The target is the bacterial divalent cation tolerance protein CutA: MDVKLIVFTCSPDVADQITIQAAEHRLASQIYELPVGAHYLWSMPPRVASGVTLVMITRSDLSDELYEIILELCAPELAAIVSLPIEDVHKPYVKWMARYLAH

The starting binder is a nanobody: QVQLQESGGGLVQAGGSLRLSCAASGSTSGIRRMDWDRQAPGKQRELVATIARRGGILYADSVKGRFTISRDNAKNTVYLQMNSLKPEDTAVYYCNAVTRDSSGEWTRYWGQGTQVTVSS

Folding the sequences together gives this model.
């Protein structure tokens, strides 16, 4: 199973909706919320705002659907979505992921 | 090309209710999100409510708990149920569709707007 971390920063309201939609469609097995102060460098002048960073564990083939949820809520604003491959996952957790995540 | 037609606006007393409708036609398969915005005289247009294709819903703080956005996919229609209306809700309400084409480009289409007037 190929697994990714997806990292994205947004407002608390958007983070709540991403979490709800990811759970409803079974697109992420774990979602971490980290309160942050964010510096958005693409605005002039740079914008600083309180926000939430979501760190989501998902199967690699589901990542495009997660991107669509995020982009639909953030468009046309730029969404700085990054992903990291996960090298290894604890085997009992992989078994749970295989049962839970969308097919 | 997407065409949007709003309806349901009108005059209502404070505390009353209205239901706005926005019917979408044309090339509707690319619609990813439907928004309601409003603009009061002399003020900037502001977002009121959002409903995304996959079900994500957002509200402006000023309308949370009073307004409900919903959708009928069979009719390509989005609704805004407005309850407990206040004089400060008086505005032209615009429906808009946020679309994404096959190249990933985002485009926004706007309706003509419908007037909502809330008297005290």
């Amino acid at each position: 199973m190929d697994v990714k971390l997806i990292v994205f920063t947004c407002s608390p309201d958007v983070a709540d909706q991403i979490t709800i939609q990811a759970a409803e469609h079974r697109l992420a097995s774990q979602i971490y919320e980290l309160p942050v102060g964010a510096h958005y460098l693409w605005s002039m002048p740079p914008r600083v705002a309180s926000g939430v960073t979501l760190v989501m564990i998902t199967r690699s083939d589901l990542s495009d659907e997660l991107y669509e949820i995020i982009l639909e809520l953030c468009a046309p604003e730029l969404a700085a979505i990054v992903s990291l491959p996960i090298e290894d996952v604890h085997k009992p957790y992989v078994k749970w992921m295989a049962r839970y995540l969308a097919h | 090309q997407v065409q949007l037609q709003e309806s349901g606006g009108g005059l209502v007393q404070a505390g009353g209710s209205l239901r706005l409708s926005c019917a979408a036609s044309g090339s509707t398969s690319g619609i990813r999100r439907m928004d309601w915005d409003r603009q009061a005289p002399g003020k900037q247009r502001e977002l009121v409510a959002t409903i995304a294709r996959r079900g994500g819903i957002l509200y402006a703080d000023s309308v949370k708990g009073r307004f409900t956005i919903s959708r009928d996919n069979a009719k390509n229609t989005v609704y805004l149920q407005m309850n407990s209306l206040k004089p400060e809700d008086t505005a032209v309400y615009y429906c808009n569709a946020v679309t994404r084409d096959s190249s990933g480009e985002w485009t926004r289409y706007w309706g003509q707007g419908t007037q909502v007037t809330v008297s005290s």

The site combines two helical stretches of CutA, around D13 to H25 and E68 to C74, with the loop beginning at A75. The nanobody's CDR1 meets target E72 and A75, CDR2 spans both stretches, and CDR3 reaches E68, L71 and A75.

All structures and binding effects here are computed, and none is measured. Numbering is sequential along each chain, not by an antibody scheme. Every swap is in the binder and is made on the running best, initially the starting design.

## Candidate 1

Problem: What does R to V at position 100, in CDR3, do?

Solution: Predicted affinity decreases. R100 forms a salt bridge with target E68, whereas the short, uncharged valine makes no lasting contact. Binder R54 picks up a bridge to E68, apparently without making up the loss.

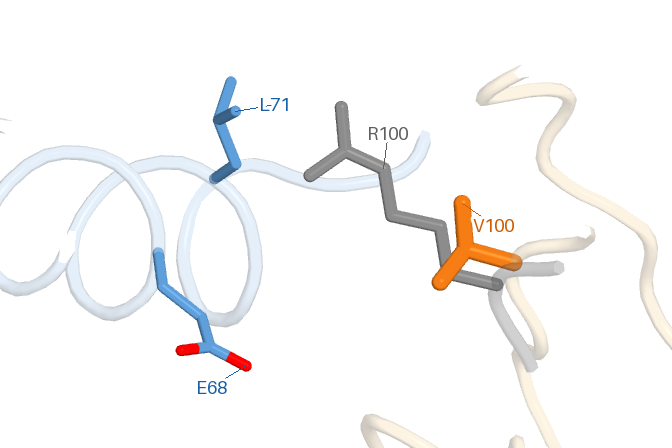
R to V at position 100 near target E68 and L71, with the old side chain gray, the new one orange and target residues blue. Here and below, any dashes link polar atoms that lie close in one sampled model; the description keeps to bonds found in a majority of the models.

## Candidate 2

Problem: How do three CDR2 swaps fare: R to K at position 53, R to S at 54 and G to L at 56?

Solution: They come out far behind in the prediction. R54 originally bridges to target E65, lies against I69 and hydrogen-bonds through its backbone to H25 and E72; the other two positions make little contact. The variant has no reliable placement, so the cause stays open.

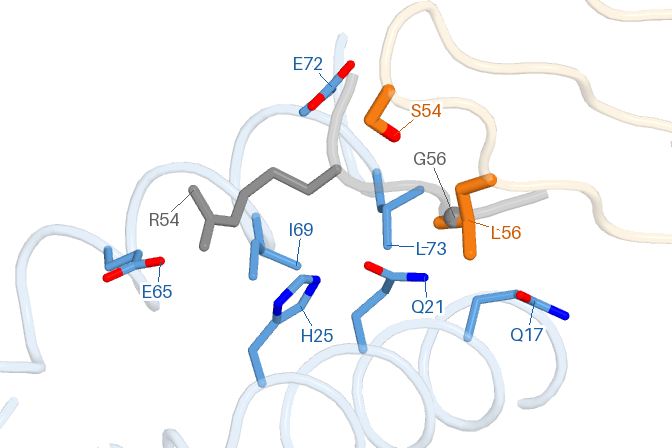
R to S at position 54 and G to L at 56, with target Q17, H25, E65 and E72.

## Candidate 3

Problem: What about G to L at position 56 alone?

Solution: It is computed to be unfavorable. Leucine settles against target Q17, Q21 and L73, which glycine only brushes, and CDR3 gains contacts with A75 and P76. However, binder I57 loses its backbone hydrogen bond to Q17, and L58 leaves target V14. Fitting leucine in may displace its neighbors.

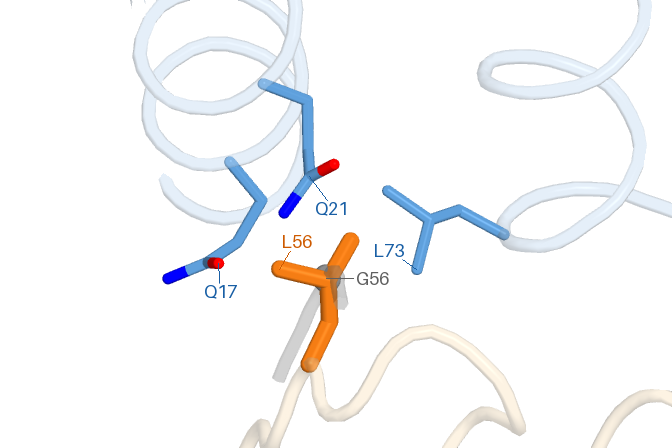
G to L at position 56, with target Q17, Q21 and L73.

## Candidate 4

Problem: What follows from one swap in each CDR: R to Q at position 33, L to Q at 58 and R to L at 108?

Solution: Predicted affinity decreases sharply, and the binding arrangement becomes uncertain. In the running best, R33 hydrogen-bonds to the backbone of target E72 and A75, while L58 covers D13, V14, Q17 and L73. Disturbing either could matter more than changing the peripheral R108.

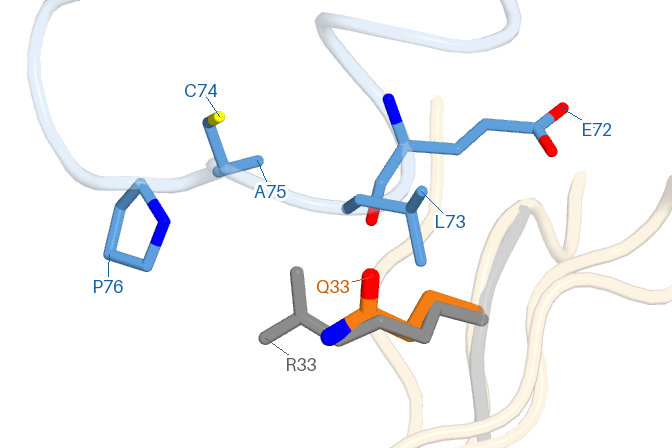
R to Q at position 33, overlaid on the earlier pose near target E72 and A75.

## Candidate 5

Problem: Where do R to N at position 33, A to G at 52 and R to K at 108 leave the design?

Solution: It is far inferior by the score, with no dependable pose. Binder A52, in CDR2, and R108 only graze the target beforehand. Asparagine may be too short for the hydrogen bonds R33 makes, though that swap is not isolated.

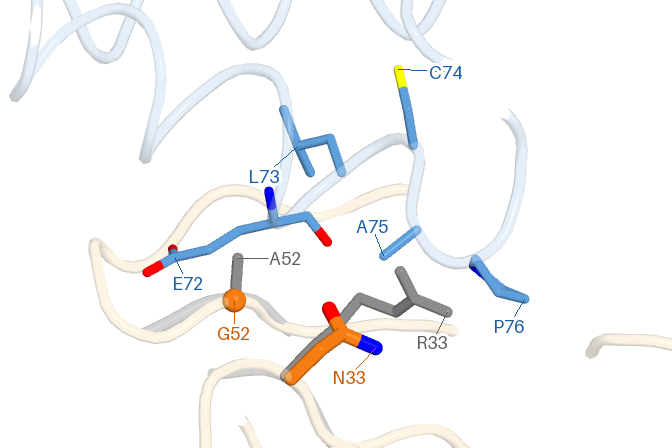
R to N at position 33 and A to G at 52, placed on the earlier pose beside target E72, L73 and A75.

## Candidate 6

Problem: What does reversing a CDR3 charge, R to E at position 108, do?

Solution: Predicted affinity stays about level. Arginine skims target A75 and P76, while glutamate rests against P76. Binder W106 also gains contact with P76, and R54 with target E68. This edge position seems to tolerate either charge, and the swap is not kept.

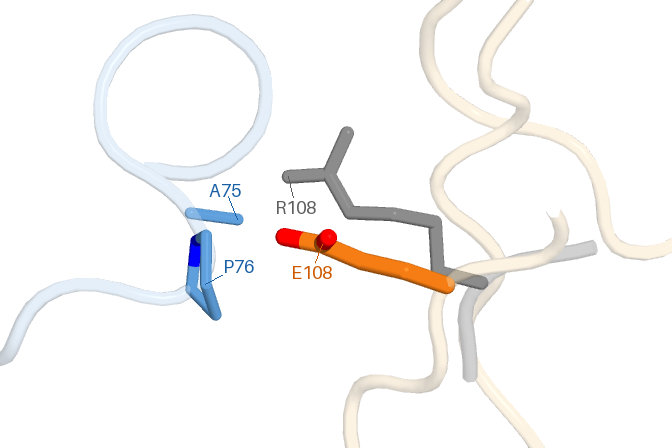
R to E at position 108, with target A75 and P76.

## Candidate 7

Problem: How do R to H at position 32, in CDR1, and A to F at 52 fare?

Solution: The pair is computed to be strongly unfavorable. R32 originally leans on target E72, and A52 sits just within reach of E72 and L73. A phenyl ring might crowd that space, but no trustworthy pose emerges to confirm it.

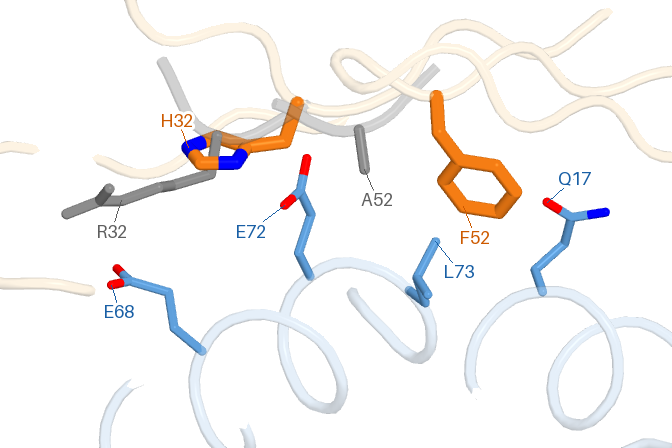
A to F at position 52 and R to H at 32, with target E68, E72 and L73.

## Candidate 8

Problem: What happens when CDR2 takes G to D at position 55, G to L at 56 and L to F at 58?

Solution: The candidate comes out far behind in the prediction and cannot be placed with confidence. Both glycines lightly touch target Q17 and Q21, beside the patch L58 covers. Three larger residues may overfill this helix face.

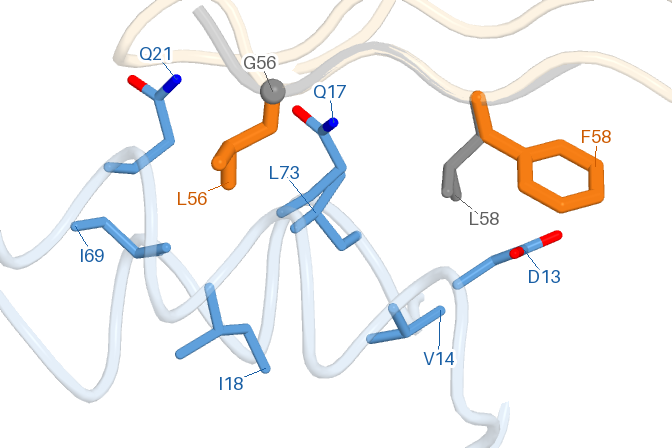
L to F at position 58 and G to L at 56, superimposed on the earlier pose near target V14, Q17, Q21 and L73.

## Candidate 9

Problem: And R to Q at position 54, G to S at 55 and G to Y at 56?

Solution: Predicted affinity decreases greatly. Glutamine lacks the charge for R54's bridge to target E65, and replacing both glycines near Q17 and Q21 may restrict the loop's shape. With the new contacts unresolved, both explanations remain tentative.

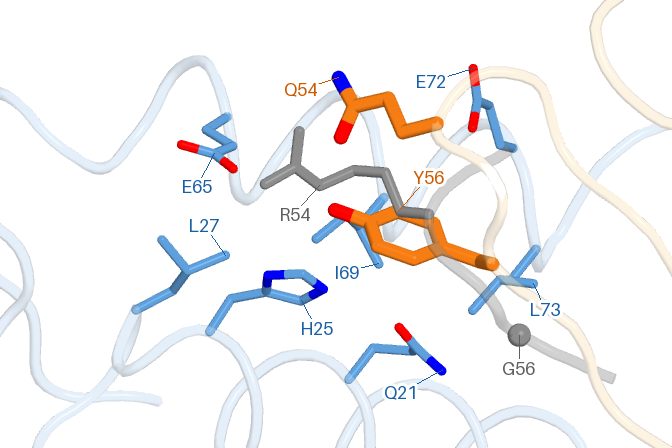
R to Q at position 54 and G to Y at 56, with target Q21, H25, E65 and E72.

## Candidate 10

Problem: What comes of R to L at position 32, R to F at 33 and R to N at 108?

Solution: By the score, this design is much inferior, and its pose is unsettled. Three arginines disappear from around target E72, A75 and P76. Less positive charge plausibly suits this acidic site poorly, and phenylalanine cannot supply R33's side-chain hydrogen bonds.

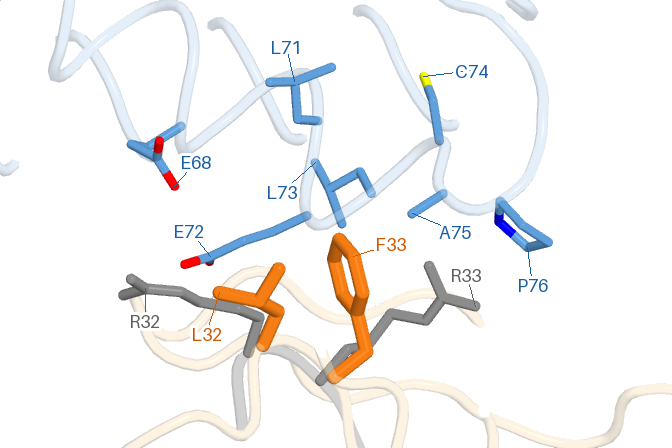
R to F at position 33 and R to L at 32, laid over the earlier pose with target E72 and A75.

## Candidate 11

Problem: How does the design respond to R to K at position 32 and W to M at 106, in CDR3?

Solution: It lands far behind in the prediction, without a credible pose. Lysine preserves the charge near target E72, but methionine lacks the broad ring that W106 lays on L71 and A75. Either change of shape could be responsible.

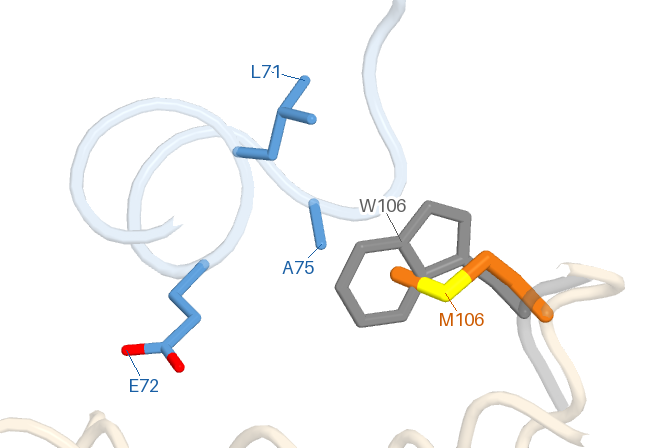
W to M at position 106, with target L71, E72 and A75.

## Candidate 12

Problem: What does R to S at position 54 do by itself?

Solution: It roughly ties in the prediction, so the starting design remains the running best. Serine gives up the bridge to target E65, but retains the I69 contact and backbone hydrogen bonds to H25 and E72, and adds a hydrogen bond to E72. That may compensate, and this swap alone does not explain candidate 2.

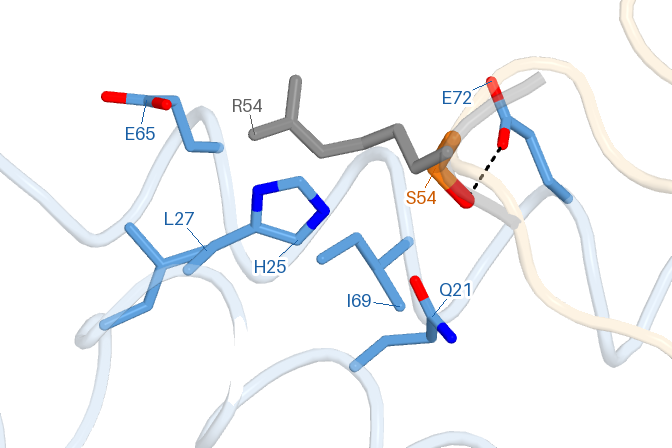
R to S at position 54, with target H25, E65, I69 and E72.

## Candidate 13

Problem: What is the effect of R to H at position 54 with L to H at 58?

Solution: It is computed to be highly unfavorable, with no clear binding geometry. Histidine may fit poorly where R54 meets target E65 and I69. Since position 54 accepts serine, another suspect is the polar ring replacing L58 against hydrophobic V14 and L73.

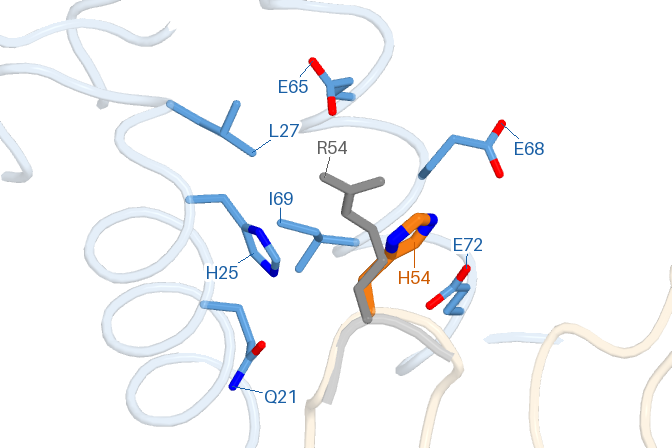
R to H at position 54, set onto the earlier pose near target H25, E65, I69 and E72.

## Candidate 14

Problem: How does R to I at position 53, in CDR2, fare?

Solution: Predicted affinity increases, making this the running best. Where arginine hardly reaches target E72, I53 hydrogen-bonds to it through the backbone. Binder G55 gains backbone bonds to Q17 and E72, and V98 meets A75, although L58 loses target V14 and K64 loses its bridge to D13. The branched side chain may favor a loop shape that presents the backbone better.

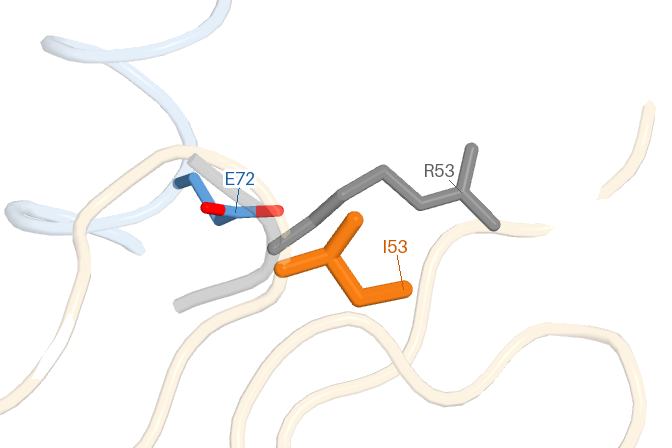
R to I at position 53, with target E72.

## Candidate 15

Problem: What results from M to T at position 34, G to Q at 56 and T to N at 107, one per CDR?

Solution: The trio comes out ahead in the prediction and is carried forward. Q56 fits against target Q17, Q21 and L73, where glycine offers little; positions 34 and 107 have no stable target contact before or after. Binder I53 and R54 lose backbone bonds to E72, and A52 loses its contact there, while I53 gains packing with E72, R54 with Q21 and R33 with L73. Glutamine may suit this partly polar patch better than leucine, but the background differs and the other swaps could contribute.

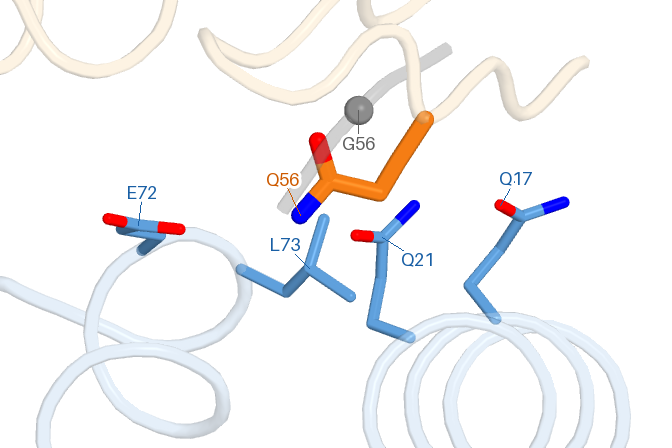
G to Q at position 56, with target Q17, Q21 and L73.

## Candidate 16

Problem: Where do I to N at position 53 and L to V at 58 lead?

Solution: The result is greatly inferior by the score, and its placement is doubtful. I53 rests on target E72 beforehand, and L58 on D13 and Q17. Asparagine could alter the loop, or valine could fall short of the helix.

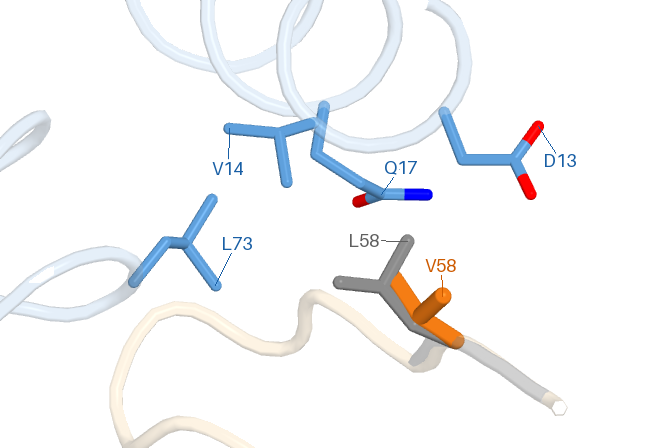
L to V at position 58, mapped onto the earlier pose with target D13, V14 and Q17.

## Candidate 17

Problem: What do T to V at position 99 and R to K at 100 do in CDR3?

Solution: They are computed to be favorable, and both join the running best. K100 keeps the salt bridge to target E68 and also packs against it, as W106 now does. Position 99 makes no persistent target contact either way, though valine might help shape the loop, so the credit cannot be divided.

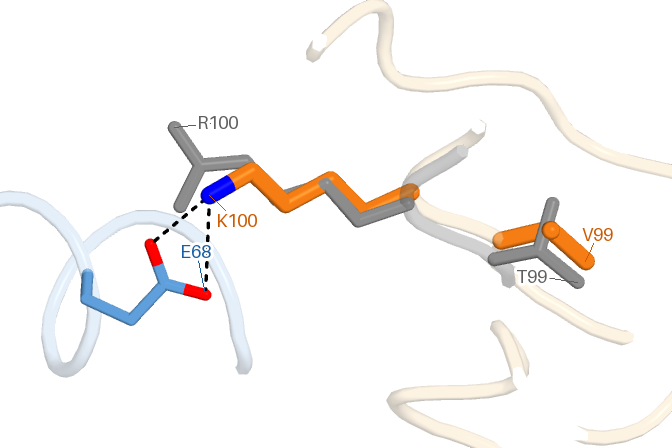
R to K at position 100 and T to V at 99, with target E68.

## Candidate 18

Problem: How do R to N at position 33 and L to T at 58 fare?

Solution: Predicted affinity decreases steeply, and no convincing pose is found. In the running best, R33 hydrogen-bonds to the backbone of target E72, L73 and A75, and L58 contacts D13 and Q17. The shorter replacements may lack the reach for these contacts.

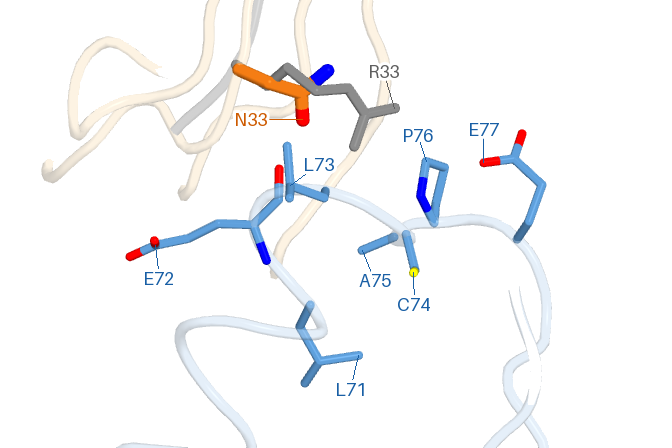
R to N at position 33, overlaid on the earlier pose with target E72, L73 and A75.

## The resulting design

Candidate 17 is the overall best, far ahead of the start in the prediction and with a confidently modelled interface. It carries the new residues T34, I53, Q56, V99, K100 and N107.

Its sequence is: QVQLQESGGGLVQAGGSLRLSCAASGSTSGIRRTDWDRQAPGKQRELVATIAIRGQILYADSVKGRFTISRDNAKNTVYLQMNSLKPEDTAVYYCNAVVKDSSGEWNRYWGQGTQVTVSS

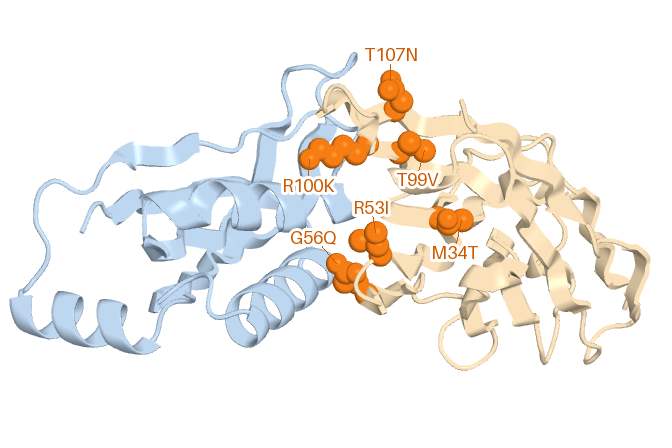
The final complex, with the target pale blue, the binder pale orange and side chains that differ from the start as orange spheres.

## What this target wants

The predictions favor positive side chains facing CutA's glutamates: binder R32 and K100 bridge to E68, R54 to E72 and R108 to E77. These charges seem unequal in value, since on the starting design valine at position 100 is unfavorable, while serine at 54 or glutamate at 108 changes little.

The favored design also keeps a long hydrogen-bond donor, R33, against the target backbone, and a broad ring, W106, over L71 and A75, with binder V98 against A75 and P76. In CDR2 it places branched I53 by target E72, polar Q56 by Q17 and Q21, and L58 by D13 and Q17. Of the retained swaps, only the one at position 53 is tested alone.

The predictions argue against leucine at position 56 and against removing the charge at 100. Every candidate replacing R32, R33, A52, G55, L58 or W106 falls far behind, so preserving them is prudent, although each changes only alongside other swaps.